# Redesigning a minibinder against a Steroidobacter VapC toxin

The target is a TA system VapC family ribonuclease toxin from Steroidobacter.

Target sequence: MKGYLLDVNVLIALAWPNHTEHERVQEWFAKERAKGWATCLVTQLTFIRVSSNATFPYHVSPSVAQRYLSEITSLPDHSFWAEPTYGYAHQAFGRTMPNTSTHLSVTDGYLATLALIHGGRLATLDTQLPRVYDSAVLV

Starting binder: DDDDDDDDDVRALYRAIKDLFESIGEKSGRSAFGEAMVPMLERVLEESRDDGLSAEERIEALARLAPRALSFFYRFFLPRR

Modelled complex:
Amino acid sequence: MKGYLLDVNVLIALAWPNHTEHERVQEWFAKERAKGWATCLVTQLTFIRVSSNATFPYHVSPSVAQRYLSEITSLPDHSFWAEPTYGYAHQAFGRTMPNTSTHLSVTDGYLATLALIHGGRLATLDTQLPRVYDSAVLV
Amino acid sequence: DDDDDDDDDVRALYRAIKDLFESIGEKSGRSAFGEAMVPMLERVLEESRDDGLSAEERIEALARLAPRALSFFYRFFLPRR
């Protein structure tokens, strides 16, 4: 097992101590981080976008969010999981998307498939994802 | 009267936590930690005032947050123990 791709909701909860799920996610991470953990372009971009949204209690500027993300991902047990050639146009992403999926589930399907491609799992706070994707695990 | 002194206590605690976060970040070479945590502290300070919390409640909110952030910092960035 190549470890966990952290869904954005896990990464946000871990990184921001004032997040309501922070302690839950930190405890899970302490137990599981030794297996390896990863981010990808989509989770990194969304982390910066969410962390710089003024409607959230952990709002900072985009530049501060980027520098904080850079420090978080500089640890030796972090891996960056790149998409395959052609990115989301790659056929594996289309084949794993459920027929019942909507525009609201597109990113979830992408992350679950990317984790599978890298031989790992998607760690998420979304209780529904493990019901849809074998590669997803609830934190 | 007592409210003014209590507001001074809230600001003093905020400043102490801010200085701690900045110092730990600087000394560890993790300066972005301080850059991120200080605005987060300021949000807690602003929200607790806007929610109408007493000075004691505001002190408690800050005092709860600081150990969480420190525990995260040491467990996440300095896992050598």
């Amino acid at each position: 097992m190549k470890g966990y791709l952290l869904d954005v909701n896990v990464l946000i909860a871990l990184a921001w101590p004032n997040h309501t799920e922070h302690e839950r996610v930190q405890e899970w991470f302490a137990k599981e981080r030794a297996k390896g953990w990863a981010t990808c372009l989509v989770t990194q971009l969304t982390f910066i976008r969410v962390s710089s949204n003024a409607t959230f209690p952990y709002h900072v500027s985009p530049s501060v969010a980027q520098r904080y993300l850079s420090e978080i991902t500089s640890l030796p047990d972090h891996s960056f999981w790149a998409e395959p050639t052609y990115g989301y146009a790659h056929q594996a992403f289309g084949r794993t998307m459920p027929n019942t999926s909507t525009h609201l589930s597109v990113t979830d399907g992408y992350l679950a498939t990317l984790a599978l491609i890298h031989g790992g799992r998607l760690a998420t706070l979304d209780t529904q994802l493990p019901r849809v994707y074998d590669s997803a695990v609830l934190v | 009267d007592d409210d003014d002194d209590d507001d001074d206590d809230v600001r003093a605690l905020y400043r102490a936590i801010k200085d701690l976060f900045e110092s730990i970040g600087e000394k560890s070479g993790r300066s972005a930690f301080g850059e991120a945590m200080v605005p987060m502290l300021e949000r807690v300070l602003e929200e607790s005032r806007d929610d109408g919390l007493s000075a004691e409640e505001r002190i408690e909110a800050l005092a709860r947050l600081a150990p969480r952030a420190l525990s995260f910092f040491y467990r996440f960035f300095l896992p050598r123990r």

All structures and binding outcomes here are computed predictions, not measurements.

1. Does R30Y weaken or strengthen the starting binder's predicted grip? Prediction: it strengthens it. In this binder loop, arginine lies against target E71 and hydrogen-bonds to S74. Tyrosine keeps only the E71 contact, suggesting that a ring suits this spot well enough to outweigh the lost bond. This candidate becomes the current lead.

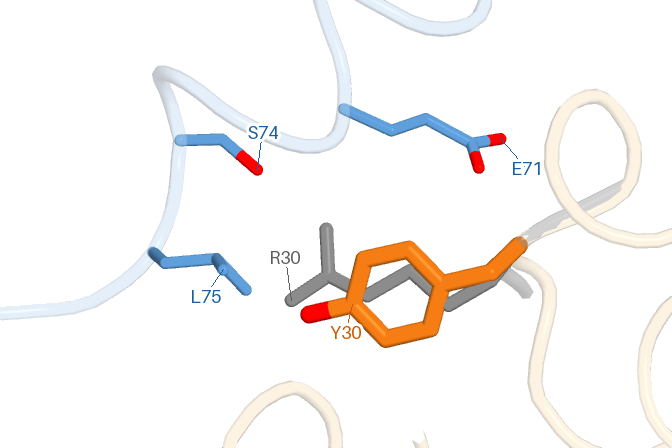
R30Y beside target E71, S74 and L75, with the old side chain gray, the new one orange and target residues blue. Here and below, any dashes link polar atoms that lie close in one sampled model; the text counts only contacts that most of the models share.

2. Is it true that M40I/E47L leaves modelled binding unaffected? Prediction: no, binding drops sharply. Binder M40 rests on target W16, P17 and N18, while binder E47 only grazes target P57. Branched isoleucine may fit less well than flexible methionine, but the candidate has no reliable placement to inspect.

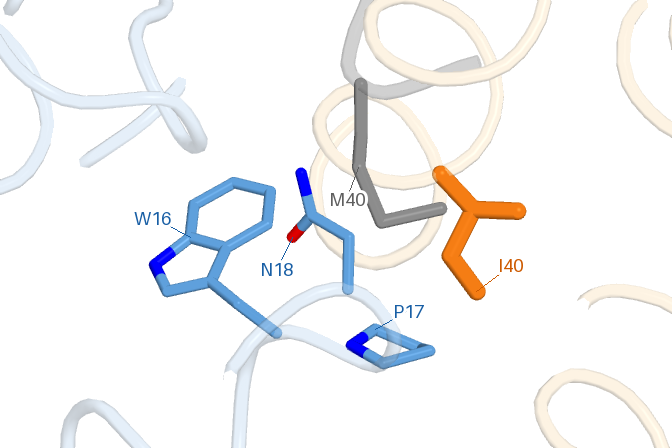
M40I overlaid on the current lead's pose, near target W16, P17 and N18.

3. Will A32R/R43E let the binder engage more strongly? Prediction: no, far less strongly. Binder A32 nestles against target R67, Y68 and E71, and binder R43 touches target P57 and hydrogen-bonds to H59. The new contacts are uncertain, but a bulky positive side chain at 32 could crowd and repel target R67.

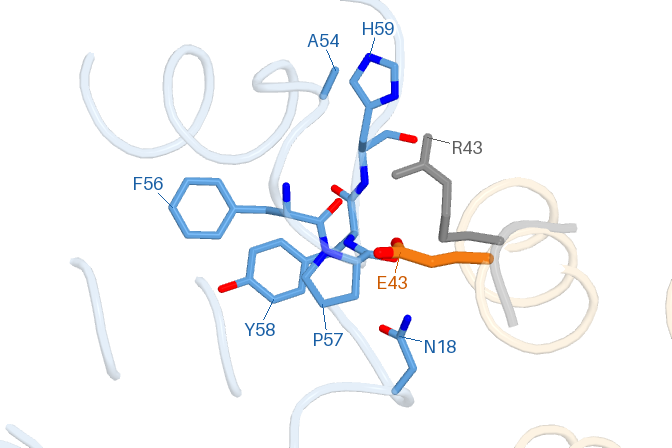
R43E overlaid on the current lead's pose, near target P57, Y58 and H59.

4. Weaker or stronger: the binder with R68Q/F72R/F77Y? Prediction: much weaker. Glutamine cannot keep binder R68's salt bridge to target E23, arginine brings charge to the site facing target L14, A15 and H22, and tyrosine adds a hydroxyl near target E71 and L75. With no dependable pose, any of these could be responsible.

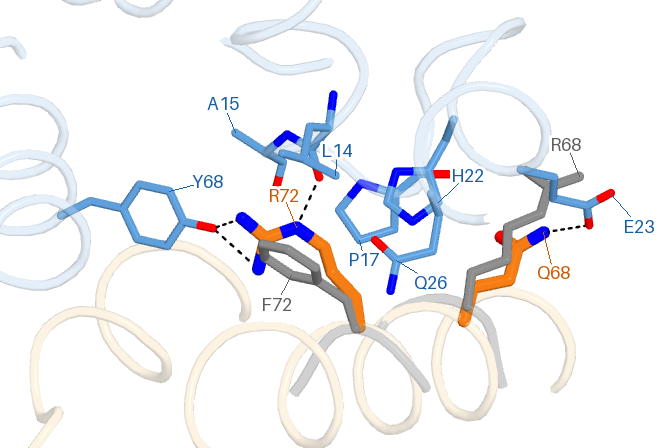
F72R and R68Q near target L14, A15, H22 and E23.

5. Is the F33M/R43H candidate expected to bind more tightly than the current lead? Prediction: no, binding is weaker. Binder M33 keeps the backbone hydrogen bond to target E71 and adds contact with Y68. Binder H43 gives up target H59 and bonds to the P57 backbone, while binder V44 loses target N18. The two changes' effects cannot be separated.

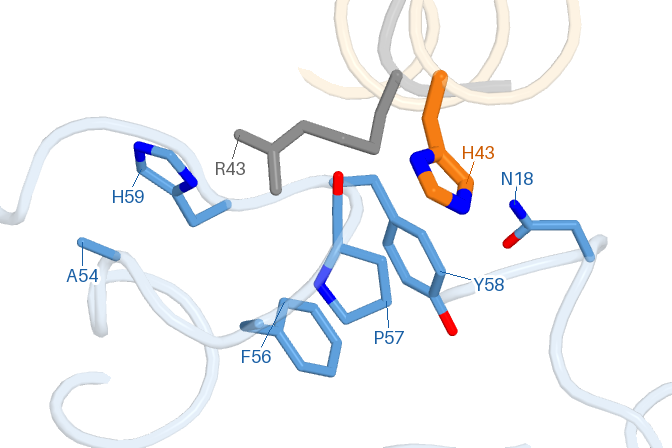
R43H near target N18, P57, Y58 and H59.

6. Does E35L/R68L weaken or strengthen the computed grip? Prediction: it weakens it greatly. Two salt bridges vanish, binder E35 with target R67 and binder R68 with target E23, along with several hydrogen bonds. The leucines touch target V64 and P17 respectively, apparently a poor exchange for those polar pairings.

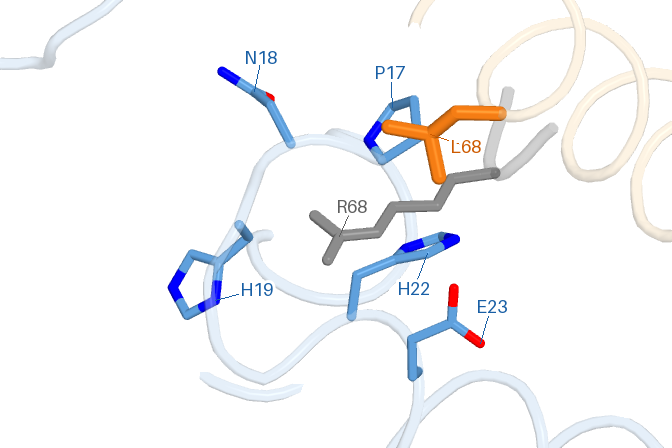
R68L near target P17, H22 and E23.

7. Is it true that F72V leaves predicted binding unaffected? Prediction: no, binding drops. Phenylalanine spans target L14, A15 and H22, whereas valine reaches only P17. Other contacts shift too, with binder M40 losing target W16. Both side chains are hydrophobic, so the ring's size and shape probably matter.

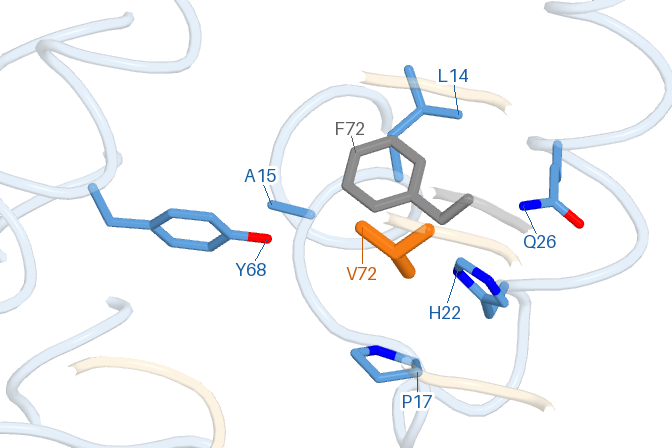
F72V near target L14, A15, P17 and H22.

8. Will S31E/M40N/R43H let the binder engage more strongly? Prediction: no, far less strongly. In the current lead, binder S31 makes a backbone hydrogen bond to target E71, binder M40 covers target W16 through N18, and binder R43 holds target H59. The candidate cannot be placed with confidence, leaving the cause unresolved.

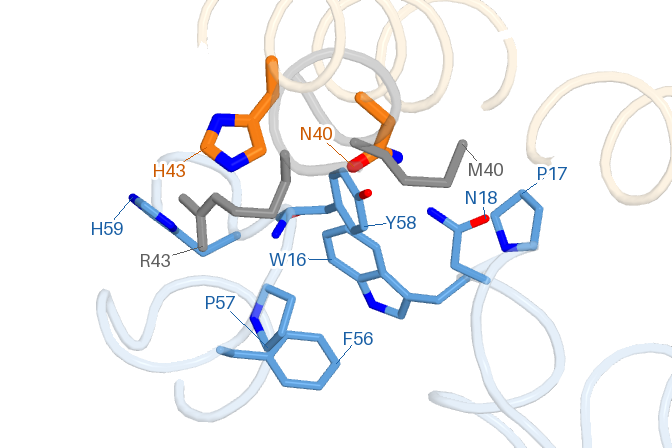
M40N and R43H near target W16, N18, Y58 and H59.

9. Weaker or stronger: the binder with S31D/A36L/F77L? Prediction: much weaker. No trustworthy pose emerges. Leucine may overfill binder A36's space against target W16 and Y68, aspartate may repel target E71, or the loss of binder F77's ring may loosen packing on target L75.

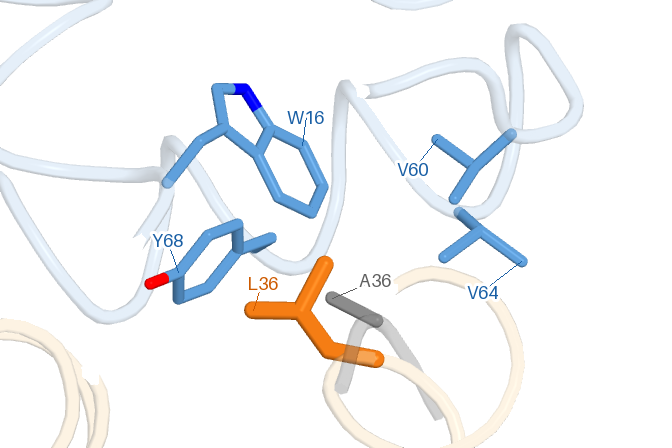
A36L overlaid on the current lead's pose, near target W16, V60, V64 and Y68.

10. Should M37W/R43M/F77H bind more tightly than the current lead? Prediction: no, binding is far weaker. Binder M37 fits against target W16, P17 and Y68, where tryptophan may be too large. The other changes remove the side chain bonded to target H59 and put a polar ring near target L75. The resulting arrangement is uncertain.

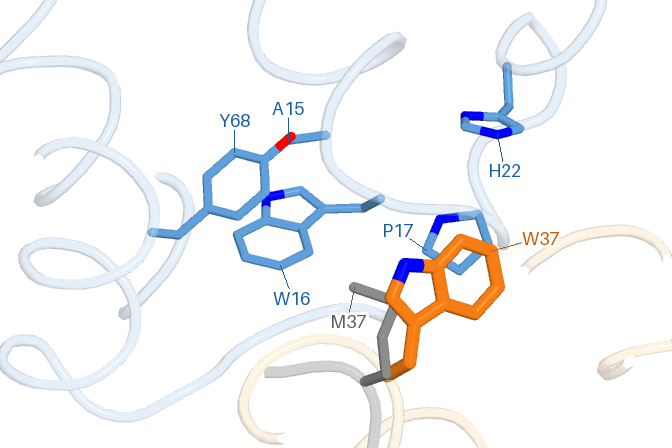
M37W near target W16, P17 and Y68.

11. Does F76W weaken or strengthen the modelled grip? Prediction: it weakens it greatly. Tryptophan retains phenylalanine's contacts with target Q26, F29, A30 and R33 and adds a hydrogen bond to Q26. However, binder R68 stops packing against target H22 and E23, and binder V44 loses target N18. The larger ring may unsettle the wider interface.

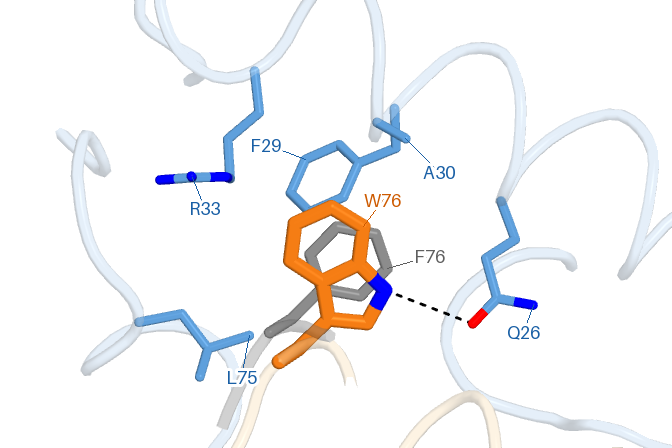
F76W near target Q26, F29, A30 and R33.

12. Is it true that F76Y leaves computed binding unaffected? Prediction: no, binding drops. Tyrosine keeps the same neighbours and hydrogen-bonds to the backbone of target Q26 and A30, yet binder V44 and R68 again lose contacts. Both enlargements suggest that extra bonds here come at the expense of fit.

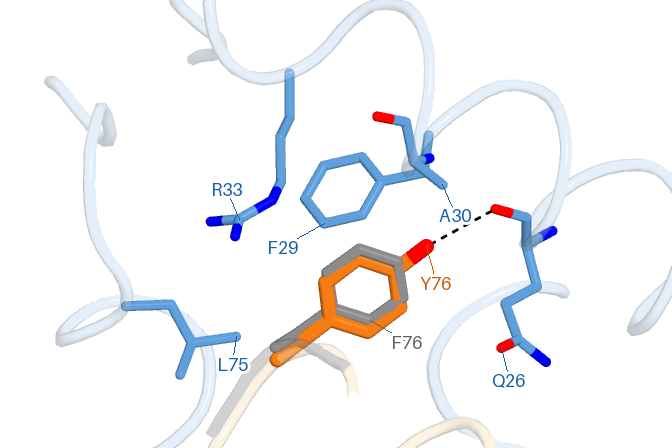
F76Y near target Q26, F29, A30 and R33.

13. Will Y30F let the binder engage more strongly? Prediction: no, about as strongly. Either ring lies against target E71, so the hydroxyl appears dispensable. The current lead keeps Y30.

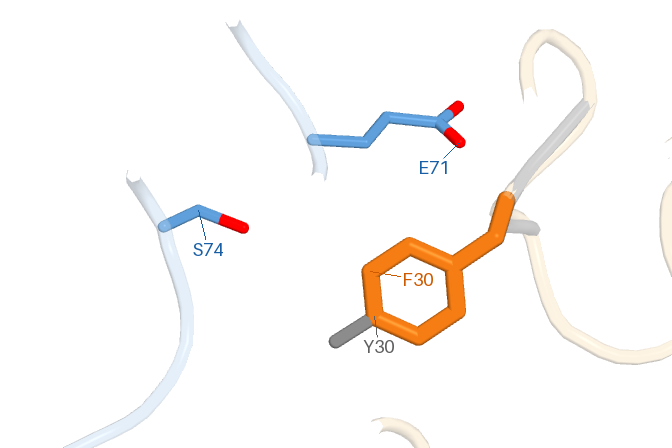
Y30F beside target E71 and S74.

14. Weaker or stronger: the binder with F33P/L65Q? Prediction: much weaker. Binder F33 makes a backbone hydrogen bond to target E71, which proline, lacking an amide hydrogen, may break. Glutamine also makes the contact with target P17 and N18 more polar. Without a reliable pose, both explanations remain tentative.

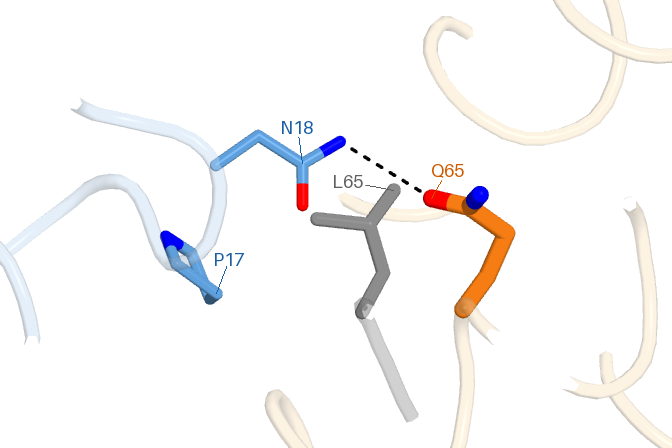
L65Q beside target P17 and N18.

15. Is R43H/L78F expected to bind more tightly than the current lead? Prediction: yes, more tightly. Histidine trades arginine's bond to target H59 for one to the P57 backbone, and binder H43 and M40 both gain contact with target Y58. Binder position 78 has no lasting target contact before or after. Since R43H also appears in less successful candidates, its partners seem to matter. Both changes enter the current lead.

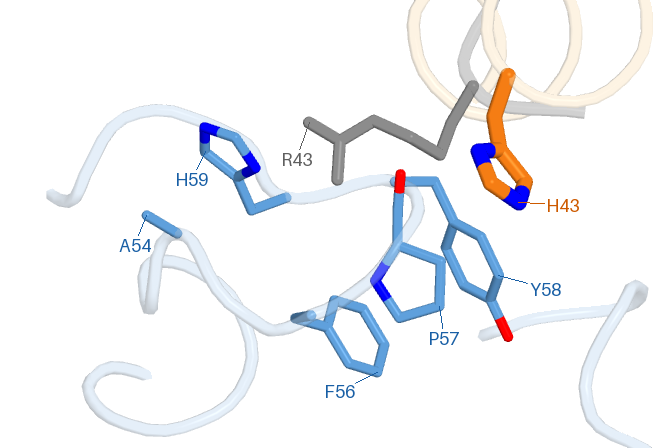
R43H near target P57, Y58 and H59.

16. Does P39V/L65F/S71D weaken or strengthen the predicted grip? Prediction: neither, it is essentially unchanged. Binder positions 39 and 65 still touch target V60 and N18 respectively. Aspartate turns serine's glancing contact with target Q26 into a hydrogen bond, perhaps offset by binder M37 losing target Y68 and binder A69 losing target P17. The current lead stands.

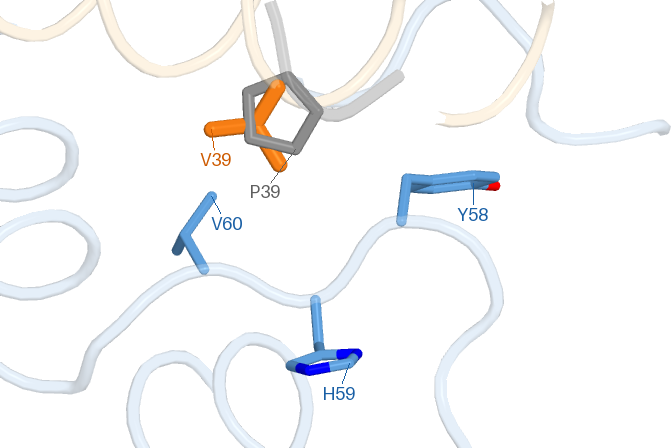
P39V near target Y58, H59 and V60.

17. Is it true that R49K/L65F/S71D leaves modelled binding unaffected? Prediction: yes, essentially unaffected. Neither side chain at binder position 49 holds the target steadily, and phenylalanine keeps leucine's contact with target N18. Again binder D71 bonds to target Q26 while binder A69 loses target P17. These changes are not kept.

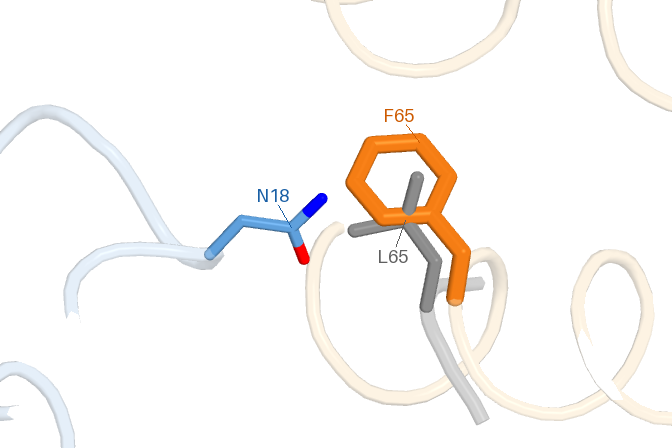
L65F beside target N18.

18. Will P39I/M40N/L65F let the binder engage more strongly? Prediction: yes, more strongly. Isoleucine reaches target V64 as well as V60. Asparagine gives up target P17 and N18, keeps W16 and Y58, and hydrogen-bonds to the Y58 backbone. Binder F65 stays on target N18, while binder H43 moves its bond from the target's P57 backbone to that of H59. Broader packing and backbone pairing may work together, though no change is tested alone. All three are carried forward.

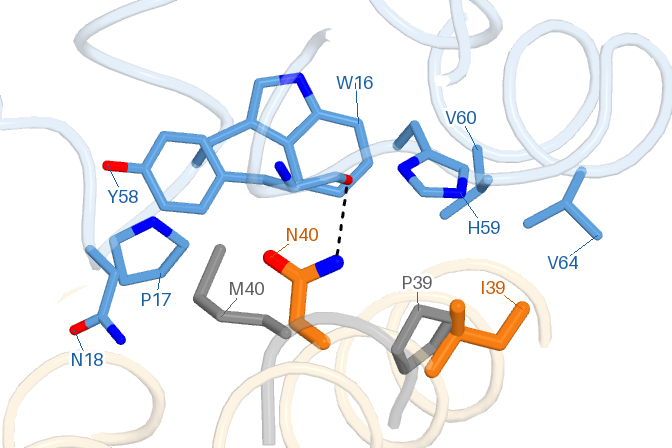
M40N and P39I near target W16, Y58, V60 and V64.

The best design is candidate 18, carrying R30Y/P39I/M40N/R43H/L65F/L78F. It is predicted to bind far better than the starting binder, with a confidently modelled interface.

Final binder: DDDDDDDDDVRALYRAIKDLFESIGEKSGYSAFGEAMVINLEHVLEESRDDGLSAEERIEALARFAPRALSFFYRFFFPRR

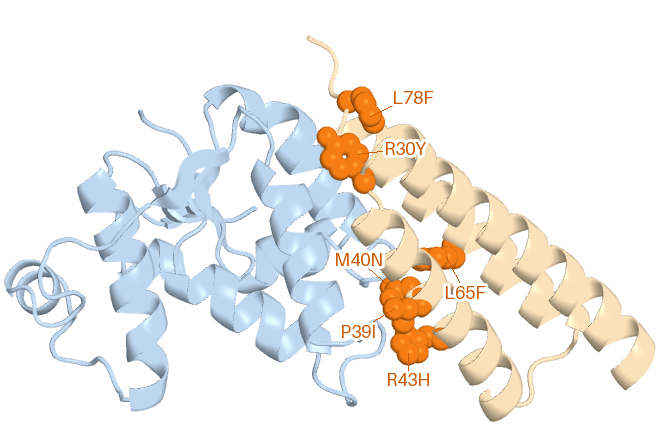
The final complex, with the target pale blue, the binder pale orange and side chains that differ from the start as orange spheres.

The predictions favor aromatic rings at binder positions 30, 72 and 76, where single changes give the clearest evidence. Tyrosine or phenylalanine suits position 30, against target E71. Phenylalanine is preferred at 72, against target L14, A15 and H22, and at 76, which finishes among target L14, F29, W37, I72 and L75. Binder F77 extends that patch.

Along the binder's second helix, the favored design keeps small A32 and A36 and flexible M37 against target Y68, with backbone hydrogen bonds from binder positions 31 to 33 to target E71. Hydrophobic I39 and polar N40 and H43 on the binder meet the target's Y58 to V60 loop, though these succeed only in particular combinations. Binder E35 and R75 supply complementary charges for target R67 and E27, and binder R68 hydrogen-bonds to target N18.

The predictions argue against shrinking binder F72 or enlarging F76, even for an extra hydrogen bond. Less certainly, because the changes come in groups, they discourage bulk at binder positions 32, 36 and 37, proline at 33, and replacing the charges at 35 and 68 with leucine.